# Fitting a nanobody to ribosomal protein L6, one substitution at a time

The target is ribosomal protein L6 from the Terrabacteria group, possibly one domain of it. The binder is a nanobody, a single antibody domain that reaches its target mostly through three variable loops, the CDRs. Residues are numbered sequentially along each chain shown. All the structures here, and every gain or loss in binding, come from computation, not from an experiment.

Target sequence: MSRIGKKPIEIPSGVTIDVKDNLVTVKGPKGEDSQLVSKNLKLEQNDNELNVIASENPTKIENQEHGLFRSLIANMVLGVTEGYQKNSSNRRNRI

Starting nanobody: QVQLQESGGGLVQAGGSLRLSCAASGSTSGISYTGWYRQAPGKLRELVAAIFSDGGTNYADSVKGRFTISRDNAKNTVYLQMNSLKAEDTAVYYCNALVSRGDEESLYWGQGTQVTVSS

Backbone model:
């Protein structure tokens, strides 16, 4: 499993996460964002955390996807809480 | 620390080809992933292709066989070769890069480049 992919994603108050099939939708005070994630991954949510779960014996590609999609969802959570601004490690560099 | 600049978008006829570039500058030594995403108006953002530091690649089913992601390490540039373009490929294309340093990770995005496929 990816070291990065195993890190739980903290869900701040005011943020809701909906997972339907492989579509992750994140809603917060600054907006809403959605991302399709790899079918090789599962998502488990408890009260304050979202965990991205790889299969028990992931291939190298699946392990890389694990880290990538965890980081994407974490970036979305920050975006809907703090907003997207330029020149941040956790921002989209859009417009 | 890392800046990403997309280029190569434009208007092309269906069946045509374009090559997108994602040039990385700054502290690029820790890049573990570079990915291409696209978003059309009123549509969800989707992963198109990704290339990992070990050379592994991943493609969306909708582009397999038509698109190829590649990397030139000397230029710190990741390319997306798009062949056999269709109207449904019309979107703004974004690259991103994940930088990992020890226990820290940072995700950087480019500003996007428009691809328009005319029938």
């Amino acid at each position: 499993m990816s070291r990065i992919g195993k890190k739980p994603i903290e869900i701040p108050s005011g943020v809701t996460i909906d997972v339907k099939d492989n579509l992750v939708t994140v809603k917060g005070p600054k907006g809403e964002d959605s991302q399709l994630v790899s079918k090789n991954l599962k998502l488990e949510q408890n009260d304050n955390e979202l965990n991205v779960i790889a299969s028990e014996n992931p291939t190298k590609i699946e392990n890389q996807e694990h880290g990538l999609f965890r980081s994407l969802i974490a970036n979305m959570v920050l975006g809907v809480t703090e907003g997207y601004q330029k020149n941040s490690s956790n921002r989209r560099n859009r417009i | 620390q890392v800046q990403l600049q997309e280029s190569g978008g434009g208007l092309v006829q269906a069946g045509g080809s374009l090559r997108l570039s994602c040039a990385a500058s700054g502290s690029t030594s820790g890049i573990s992933y570079t990915g291409w995403y696209r978003q059309a108006p009123g549509k969800l953002r989707e992963l198109v292709a990704a290339i990992f530091s070990d050379g592994g690649t991943n493609y969306a089913d909708s582009v397999k066989g038509r698109f190829t992601i590649s990397r030139d390490n000397a230029k710190n540039t990741v390319y997306l070769q798009m062949n056999s373009l269709k109207a449904e490929d019309t979107a703004v294309y974004y690259c991103n890069a994940l930088v990992s340093r020890g226990d820290e990770e940072s995700l950087y995005w480019g500003q996007g480049t428009q691809v328009t496929v005319s029938s």

The modelled nanobody sits against target helices that present a greasy strip with charged residues around it. Its Tyr33, in CDR1, lies on the target's Leu68, while Leu47 and Tyr37 from the framework cover Phe69 and Leu72. From CDR3, Leu98 and Leu107 reach Ser71, Leu72 and Asn75. Charge pairs ring this core: the binder's Asp54 with the target's Lys60, Arg45 with Asp33, and Glu105 with Arg70. Each mutant below is compared with the baseline, the best design so far, which at first is this starting nanobody.

## 1. Asn58His

The first mutant carries Asn58His, in CDR2. It ranks about level with the baseline in the prediction, so the starting design stays in place. Asn58 hydrogen-bonds to the target's Glu65. His58 gives that up and lies instead against Leu68, Phe69 and Leu72. The pose shifts, and contacts go missing elsewhere: Arg45 loses its salt bridge with Asp33, Leu47 leaves Phe69 and Leu107 leaves Leu72. The new greasy contacts may simply be offset by those losses.

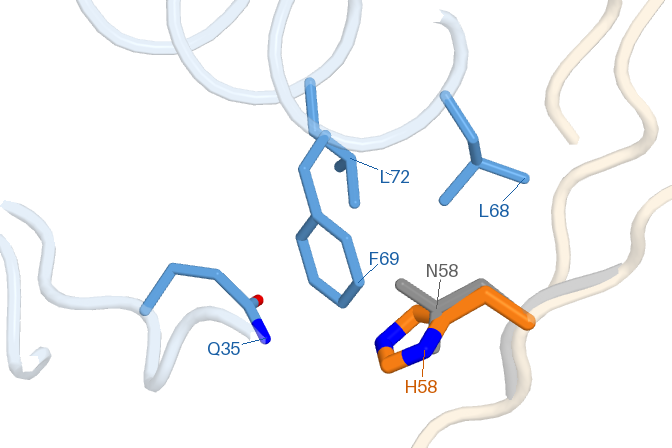
Close-up of Asn58His near the target's Gln35, Leu68, Phe69 and Leu72, with the old side chain in gray, the new one in orange and the target's residues in blue. Throughout, dashed lines are the polar contacts of just the one model drawn; a bond that most other predictions lack is treated as absent in the text.

## 2. Asp54Gly

Next comes Asp54Gly, also in CDR2. This mutant ranks lower than the baseline, and the substitution is dropped. Asp54 forms a salt bridge with the target's Lys60 and a hydrogen bond to Gln64. Glycine has no side chain to do either, and the model does not place it with confidence, so its own contacts can't be read. The likely cost is the lost negative charge opposite a lysine.

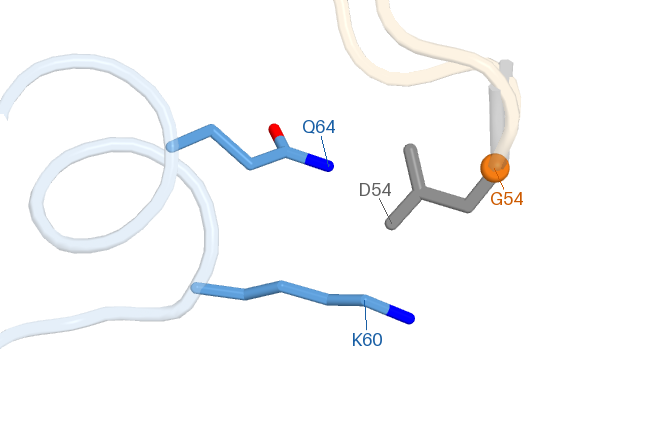
Close-up of Asp54Gly beside the target's Lys60 and Gln64.

## 3. Tyr33Phe

Tyr33Phe, in CDR1, removes a single hydroxyl group. The mutant comes out far ahead in the prediction and becomes the new baseline. Tyr33 rests on the target's Leu68; Phe33 rests on both Leu68 and Ser71. The pose shifts as well, and Leu98 in CDR3 now reaches Ile4 and Ile95, while the backbone of the binder's Leu4 hydrogen-bonds to Asn90. A plausible reason is that the ring sits in a mostly greasy spot, where a polar hydroxyl with no partner is a burden.

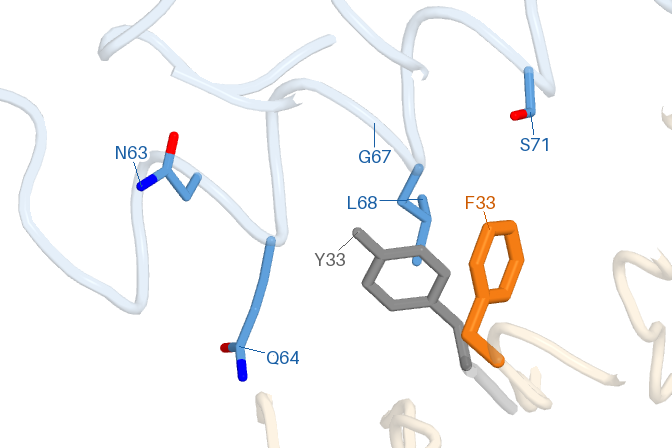
Close-up of Tyr33Phe near the target's Asn63, Gln64, Gly67, Leu68 and Ser71.

## 4. Asn58Ile/Leu107Trp

This mutant pairs Asn58Ile in CDR2 with Leu107Trp in CDR3. It is far less likely to bind, by the model, and the baseline holds. In the current pose Asn58 only grazes Ile61 and Glu65, whereas Ile58 sits against Glu65, a greasy side chain facing a charged one. Leu107 lies on Asn75, and its backbone pairs with that of Asn93. Trp107 spreads over Ser71, Ala74, Asn75 and Asn90, but its backbone pairs with Ser88 instead. The pose shifts, and Glu105 loses its salt bridge with Lys7. Tryptophan's bulk may force that rearrangement, though the two substitutions can't be judged separately.

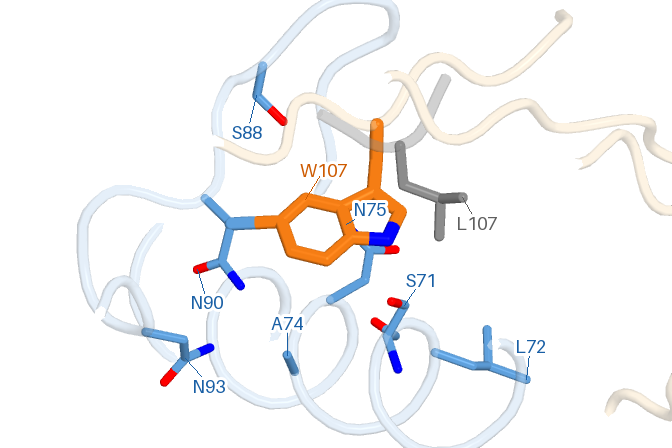
Close-up of Leu107Trp among the target's Ser71, Leu72, Ala74, Asn75, Ser88, Asn90 and Asn93.

## 5. Leu98Val/Tyr108Trp

Two CDR3 residues change here, Leu98Val and Tyr108Trp. The modelled interaction gets much weaker, and neither substitution is kept. Leu98 fills a space between the target's Ile4, Ser71 and Ile95; the shorter Val98 just brushes Ile95. Tyr108 hydrogen-bonds to Arg92 and lies against it, while Trp108 keeps the stacking, adds Asn90 and loses the hydrogen bond. Phe33 also comes away from Leu68 and Ser71. Valine's smaller size probably leaves a gap, but the pair is tested only together.

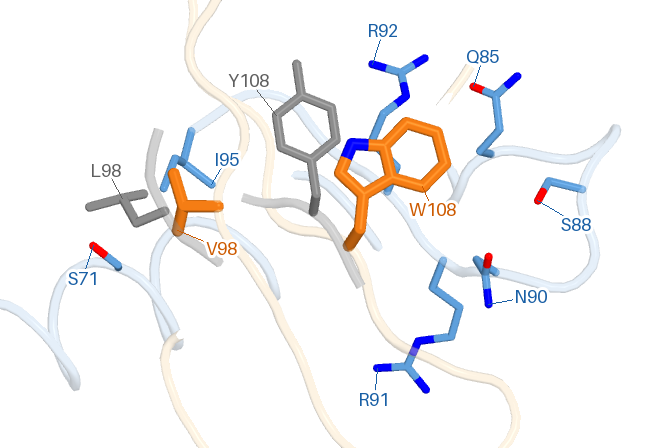
Close-up of Leu98Val and Tyr108Trp near the target's Ser71, Gln85, Ser88, Asn90, Arg91, Arg92 and Ile95.

## 6. Phe33Ser

Phe33Ser returns to the CDR1 position of the third mutant. The change is computed to be strongly unfavorable, and the baseline keeps its phenylalanine. Phe33 covers the target's Leu68 and Ser71, but Ser33 hardly meets Leu68. The pose shifts, and Leu47 and Leu98 lose their hold on Leu68 and Ile4. A new salt bridge between Asp103 and the target's Arg3 does not make up for this. Serine is small and polar, a poor match for a greasy contact.

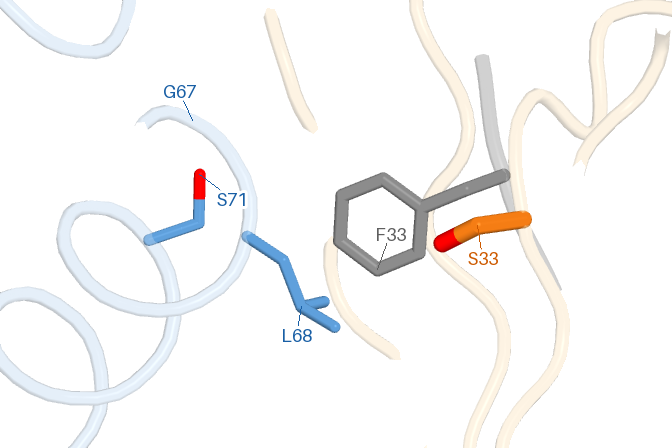
Close-up of Phe33Ser beside the target's Gly67, Leu68 and Ser71.

## 7. Ser106Tyr/Leu107Met

Ser106Tyr and Leu107Met are neighbors near the end of CDR3. Together they rank higher than the baseline, and both are carried forward. Ser106 makes only slight contact with the target's Asn93 and Arg94, where Tyr106 lies firmly against both. Leu107 touches Asn75; Met107 reaches Ser71, Leu72, Asn75 and Ile95, and keeps its backbone pairing with Asn93. A larger ring and a longer, flexible greasy chain plausibly cover more surface, although the model doesn't say how much each contributes.

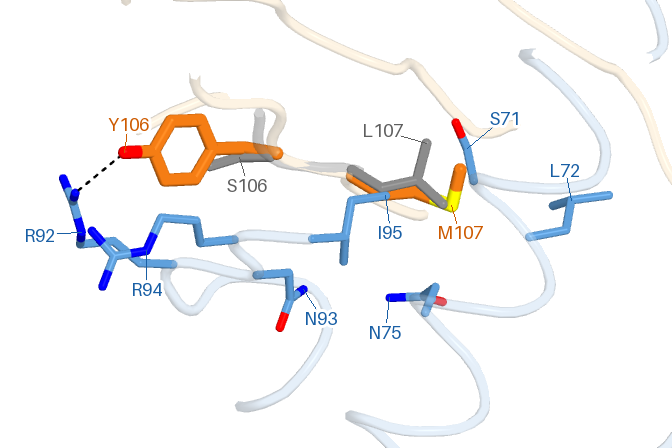
Close-up of Ser106Tyr and Leu107Met near the target's Ser71, Leu72, Asn75, Arg92, Asn93, Arg94 and Ile95.

## 8. Phe33Gly/Asp103Asn

Here Phe33Gly in CDR1 joins Asp103Asn in CDR3. The mutant falls far behind in the prediction, so the baseline is unchanged. Phe33's cover over Leu68 and Ser71 disappears, since Gly33 has no lasting contact with the target. Asp103 holds Lys7 through a backbone hydrogen bond; Asn103 loses it and only skims Arg3. The pose shifts, and Glu105 loses its salt bridge with Lys7. The missing ring is a likely part of the cost, with Asp103Asn's share unknown.

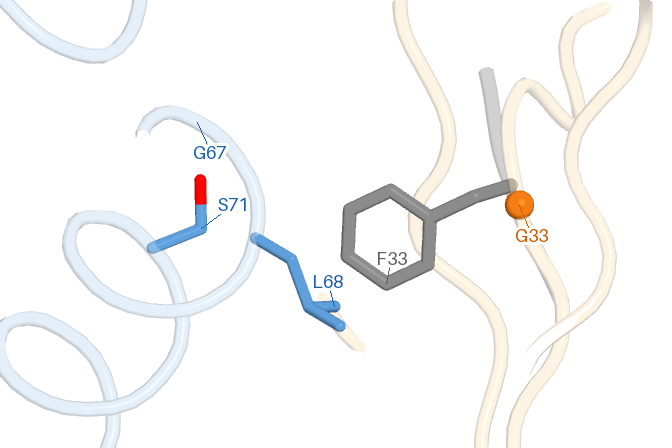
Close-up of Phe33Gly beside the target's Gly67, Leu68 and Ser71.

## 9. Tyr106Ser/Met107Phe

The next mutant has Tyr106Ser and Met107Phe, both in CDR3. It ranks far lower than the baseline, which keeps Tyr106 and Met107. Those two cover a run of the target from Ser71 to Asn75 and on to Asn93, Arg94 and Ile95. The model places neither replacement with confidence, so there are no new contacts to compare. Serine surely offers less surface than tyrosine, but the contacts can't show why the drop is so large.

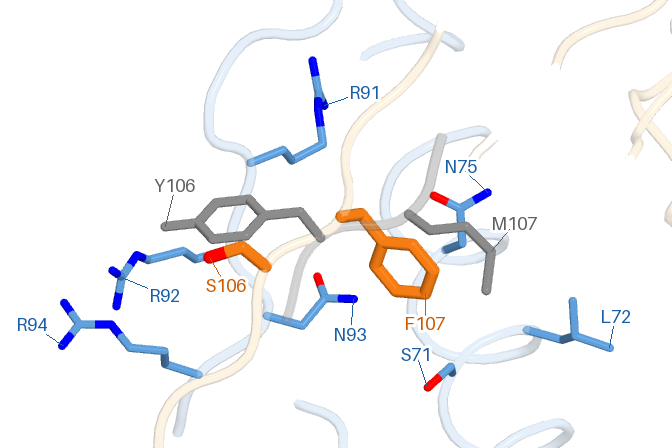
Close-up of Tyr106Ser and Met107Phe near the target's Ser71, Leu72, Asn75, Arg91, Arg92, Asn93 and Arg94.

## 10. Phe52Gln/Tyr108Thr

Phe52Gln in CDR2 is combined with Tyr108Thr in CDR3. By the model this mutant is much less likely to bind, and it is set aside. Phe52 lies on the target's Gln64 and Leu68. Gln52 actually gains hydrogen bonds, to Ser71 and to the backbone of Gly67, and it touches Ile4 too. Yet the nanobody now docks in a different pose, and Thr108 has no lasting contact. New hydrogen bonds at one residue evidently don't guarantee a better interface overall.

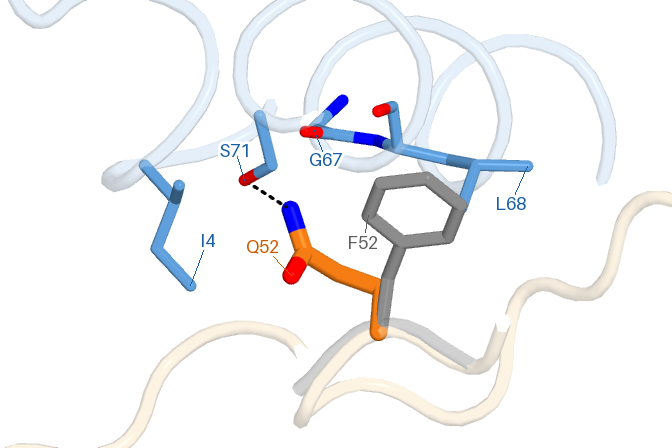
Close-up of Phe52Gln near the target's Ile4, Gly67, Leu68 and Ser71.

## 11. Ala50Thr/Gly102Trp

Ala50Thr, in CDR2, comes with Gly102Trp, in CDR3. The pair makes no real difference to the predicted ranking, and the baseline stays as it was. Ala50 only grazes the target's Leu68, and Thr50 sits more fully against it. Gly102 is just in reach of Arg3, while the much larger Trp102 finds no steady partner. That suggests residue 102 lies at the rim, where added bulk has little to rest on.

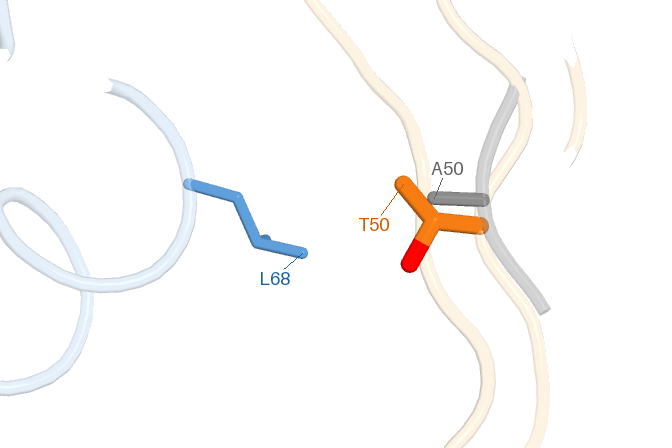
Close-up of Ala50Thr beside the target's Leu68.

## 12. Ser32Thr/Leu98Phe

This mutant combines Ser32Thr in CDR1 with Leu98Phe in CDR3. It comes out behind the baseline, and neither substitution is adopted. Residue 32 makes only a glancing contact with Ile4 before and after. Phe98 touches the same three residues as Leu98: Ile4, Ser71 and Ile95. The losses lie nearby, where Glu104 gives up its salt bridge with Arg94 and Glu105 its salt bridge with Arg3. Phenylalanine's extra size may disturb that part of CDR3.

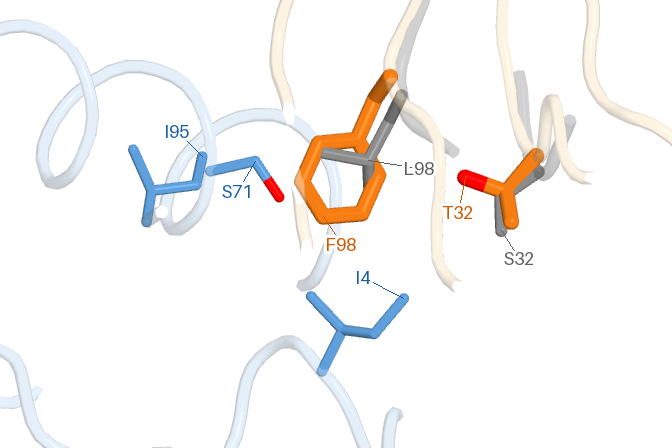
Close-up of Ser32Thr and Leu98Phe near the target's Ile4, Ser71 and Ile95.

## 13. Asn58Arg/Glu104Asp

Asn58Arg in CDR2 is tried with Glu104Asp in CDR3. The modelled interaction gets stronger, and this mutant becomes the baseline. Asn58 hydrogen-bonds to the target's Glu65, while Arg58 lies along it and forms a salt bridge. Asp104 keeps the contact and salt bridge that Glu104 has with Arg94. The new opposite-charge pair at Glu65 is the clearest difference, though the two substitutions were not separated.

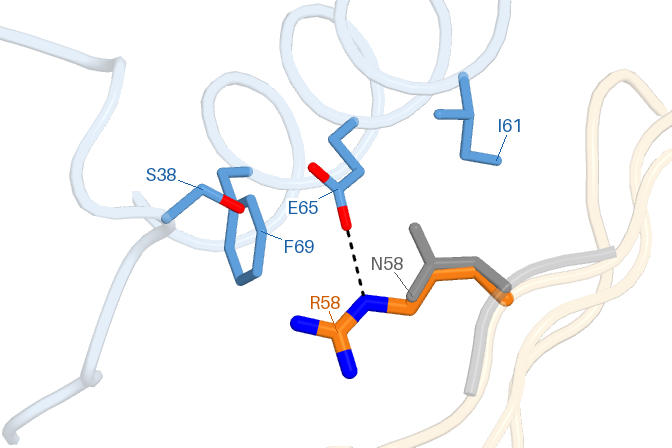
Close-up of Asn58Arg near the target's Ser38, Ile61, Glu65 and Phe69.

## 14. Thr57Arg

Thr57Arg places a second arginine in CDR2, next to Arg58. The mutant ranks on a par with the baseline, which is retained. Thr57 merely brushes the target's Ile61, and so does Arg57. The long, charged side chain finds no partner here, which fits the flat result.

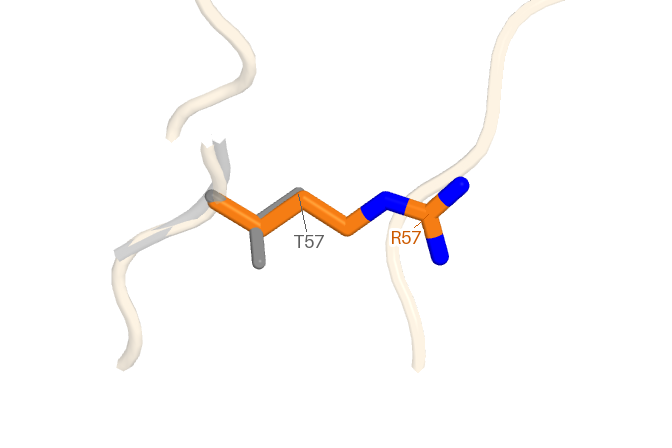
Close-up of Thr57Arg, where no target residue is close enough to be drawn.

## 15. Phe33Leu/Tyr108Leu

Phe33Leu in CDR1 and Tyr108Leu in CDR3 each replace an aromatic ring with a leucine. The result is computed to be highly unfavorable, and both rings stay. Leu33 is greasy but makes no steady contact with the target, unlike Phe33 on Leu68 and Ser71. Tyr108 hydrogen-bonds to Asn90 and lies against Asn93, where Leu108 only skims Asn90, Arg91 and Arg92. The pose shifts and Leu47 loses Leu68 and Phe69. Leucine may be too small to replace either ring, but the shares can't be divided.

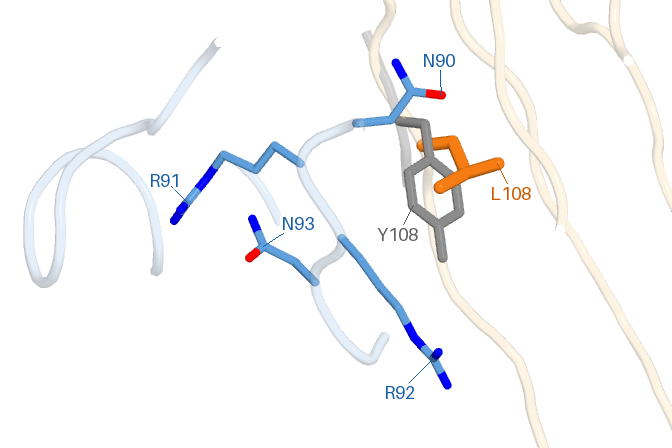
Close-up of Tyr108Leu near the target's Asn90, Arg91, Arg92 and Asn93.

## 16. Asp54Glu/Glu105Gln

Asp54Glu in CDR2 is paired with Glu105Gln in CDR3. The prediction puts this mutant level with the baseline, so nothing changes. Asp54 has a salt bridge with Lys60 and a hydrogen bond to Gln64, but Glu54 barely reaches Lys60. Glu105 forms salt bridges with Arg3 and Lys7. The neutral Gln105 can't, yet it still hydrogen-bonds to Lys7, lies on Ile4 and keeps its backbone pairing with Ile95. Why these losses cost so little is not clear from the contacts.

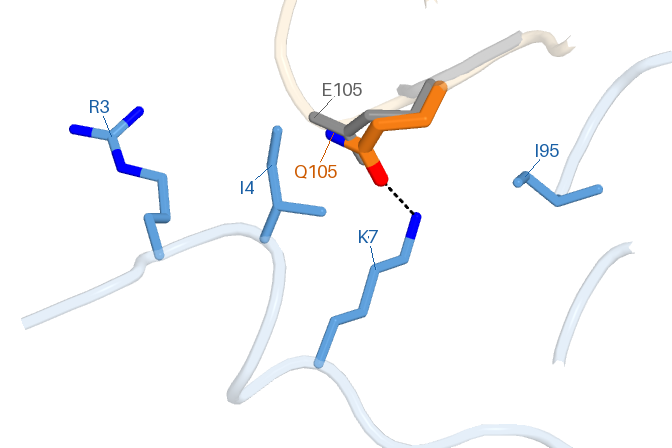
Close-up of Glu105Gln near the target's Arg3, Ile4, Lys7 and Ile95.

## 17. Phe33Ser

Phe33Ser is tried again, now on a baseline that also has Arg58, Asp104, Tyr106 and Met107. It again ranks far lower, and Phe33 remains. Ser33 scarcely meets Leu68, the pose shifts, and Leu47 and Leu98 lose greasy contacts with Leu68, Ile4 and Ile95. Glu105 picks up Ser71 and Ile95, which isn't enough. The improved surroundings don't replace the missing ring.

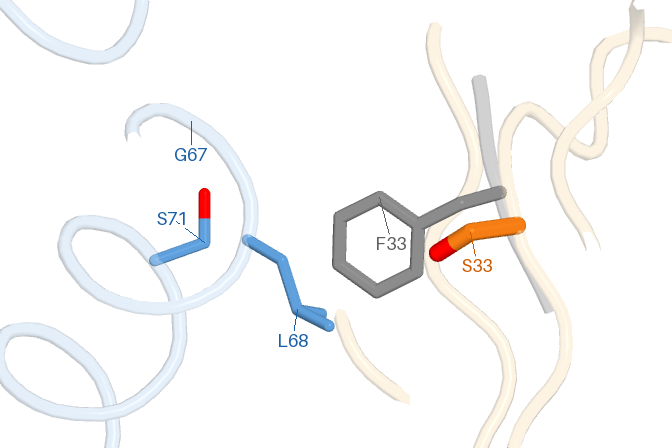
Close-up of Phe33Ser beside the target's Gly67, Leu68 and Ser71.

## The best design and what this target wants

The best design overall is the mutant from the thirteenth trial. It differs from the start by Tyr33Phe, Asn58Arg, Glu104Asp, Ser106Tyr and Leu107Met, and is predicted to bind far better than the starting nanobody.

Best design: QVQLQESGGGLVQAGGSLRLSCAASGSTSGISFTGWYRQAPGKLRELVAAIFSDGGTRYADSVKGRFTISRDNAKNTVYLQMNSLKAEDTAVYYCNALVSRGDDEYMYWGQGTQVTVSS

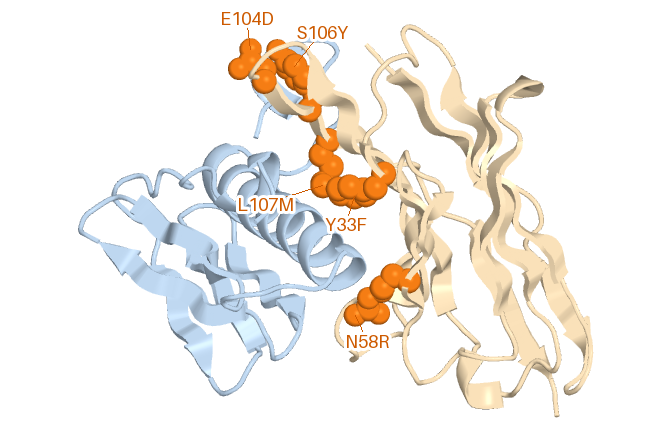
The whole complex, with the target in pale blue, the nanobody in pale orange and the side chains that differ from the start as orange spheres.

The predictions favor a greasy center with matched charges around it. The firmest lesson is at binder position 33, against the target's Leu68 and Ser71. Phenylalanine is preferred there: tyrosine ranks far lower, serine fails twice, and glycine and leucine do poorly in pairs.

In CDR3, leucine at 98 suits the space between Ile4, Ser71 and Ile95, with valine and phenylalanine both ranking lower in paired mutants. Methionine at 107 and tyrosine at 106 do well together, while mutants with tryptophan or phenylalanine at 107 do badly. Tyrosine at 108 appears worth keeping, since every mutant that replaces it falls far behind, though always with a second change. The same doubt applies to phenylalanine at 52.

Around the edge, charge should complement the target. Arginine at 58 can pair with Glu65, and an acid at 104 with Arg94. At 54, aspartate meets Lys60; glycine is worse, while glutamate appears tolerated. Position 105 seems to accept glutamine in place of glutamate. Positions 57 and 102 offer little to gain from larger side chains. What the predictions advise against is shrinking the ring at 33, forcing extra bulk into CDR3, or trading a well-seated pose for a few new contacts.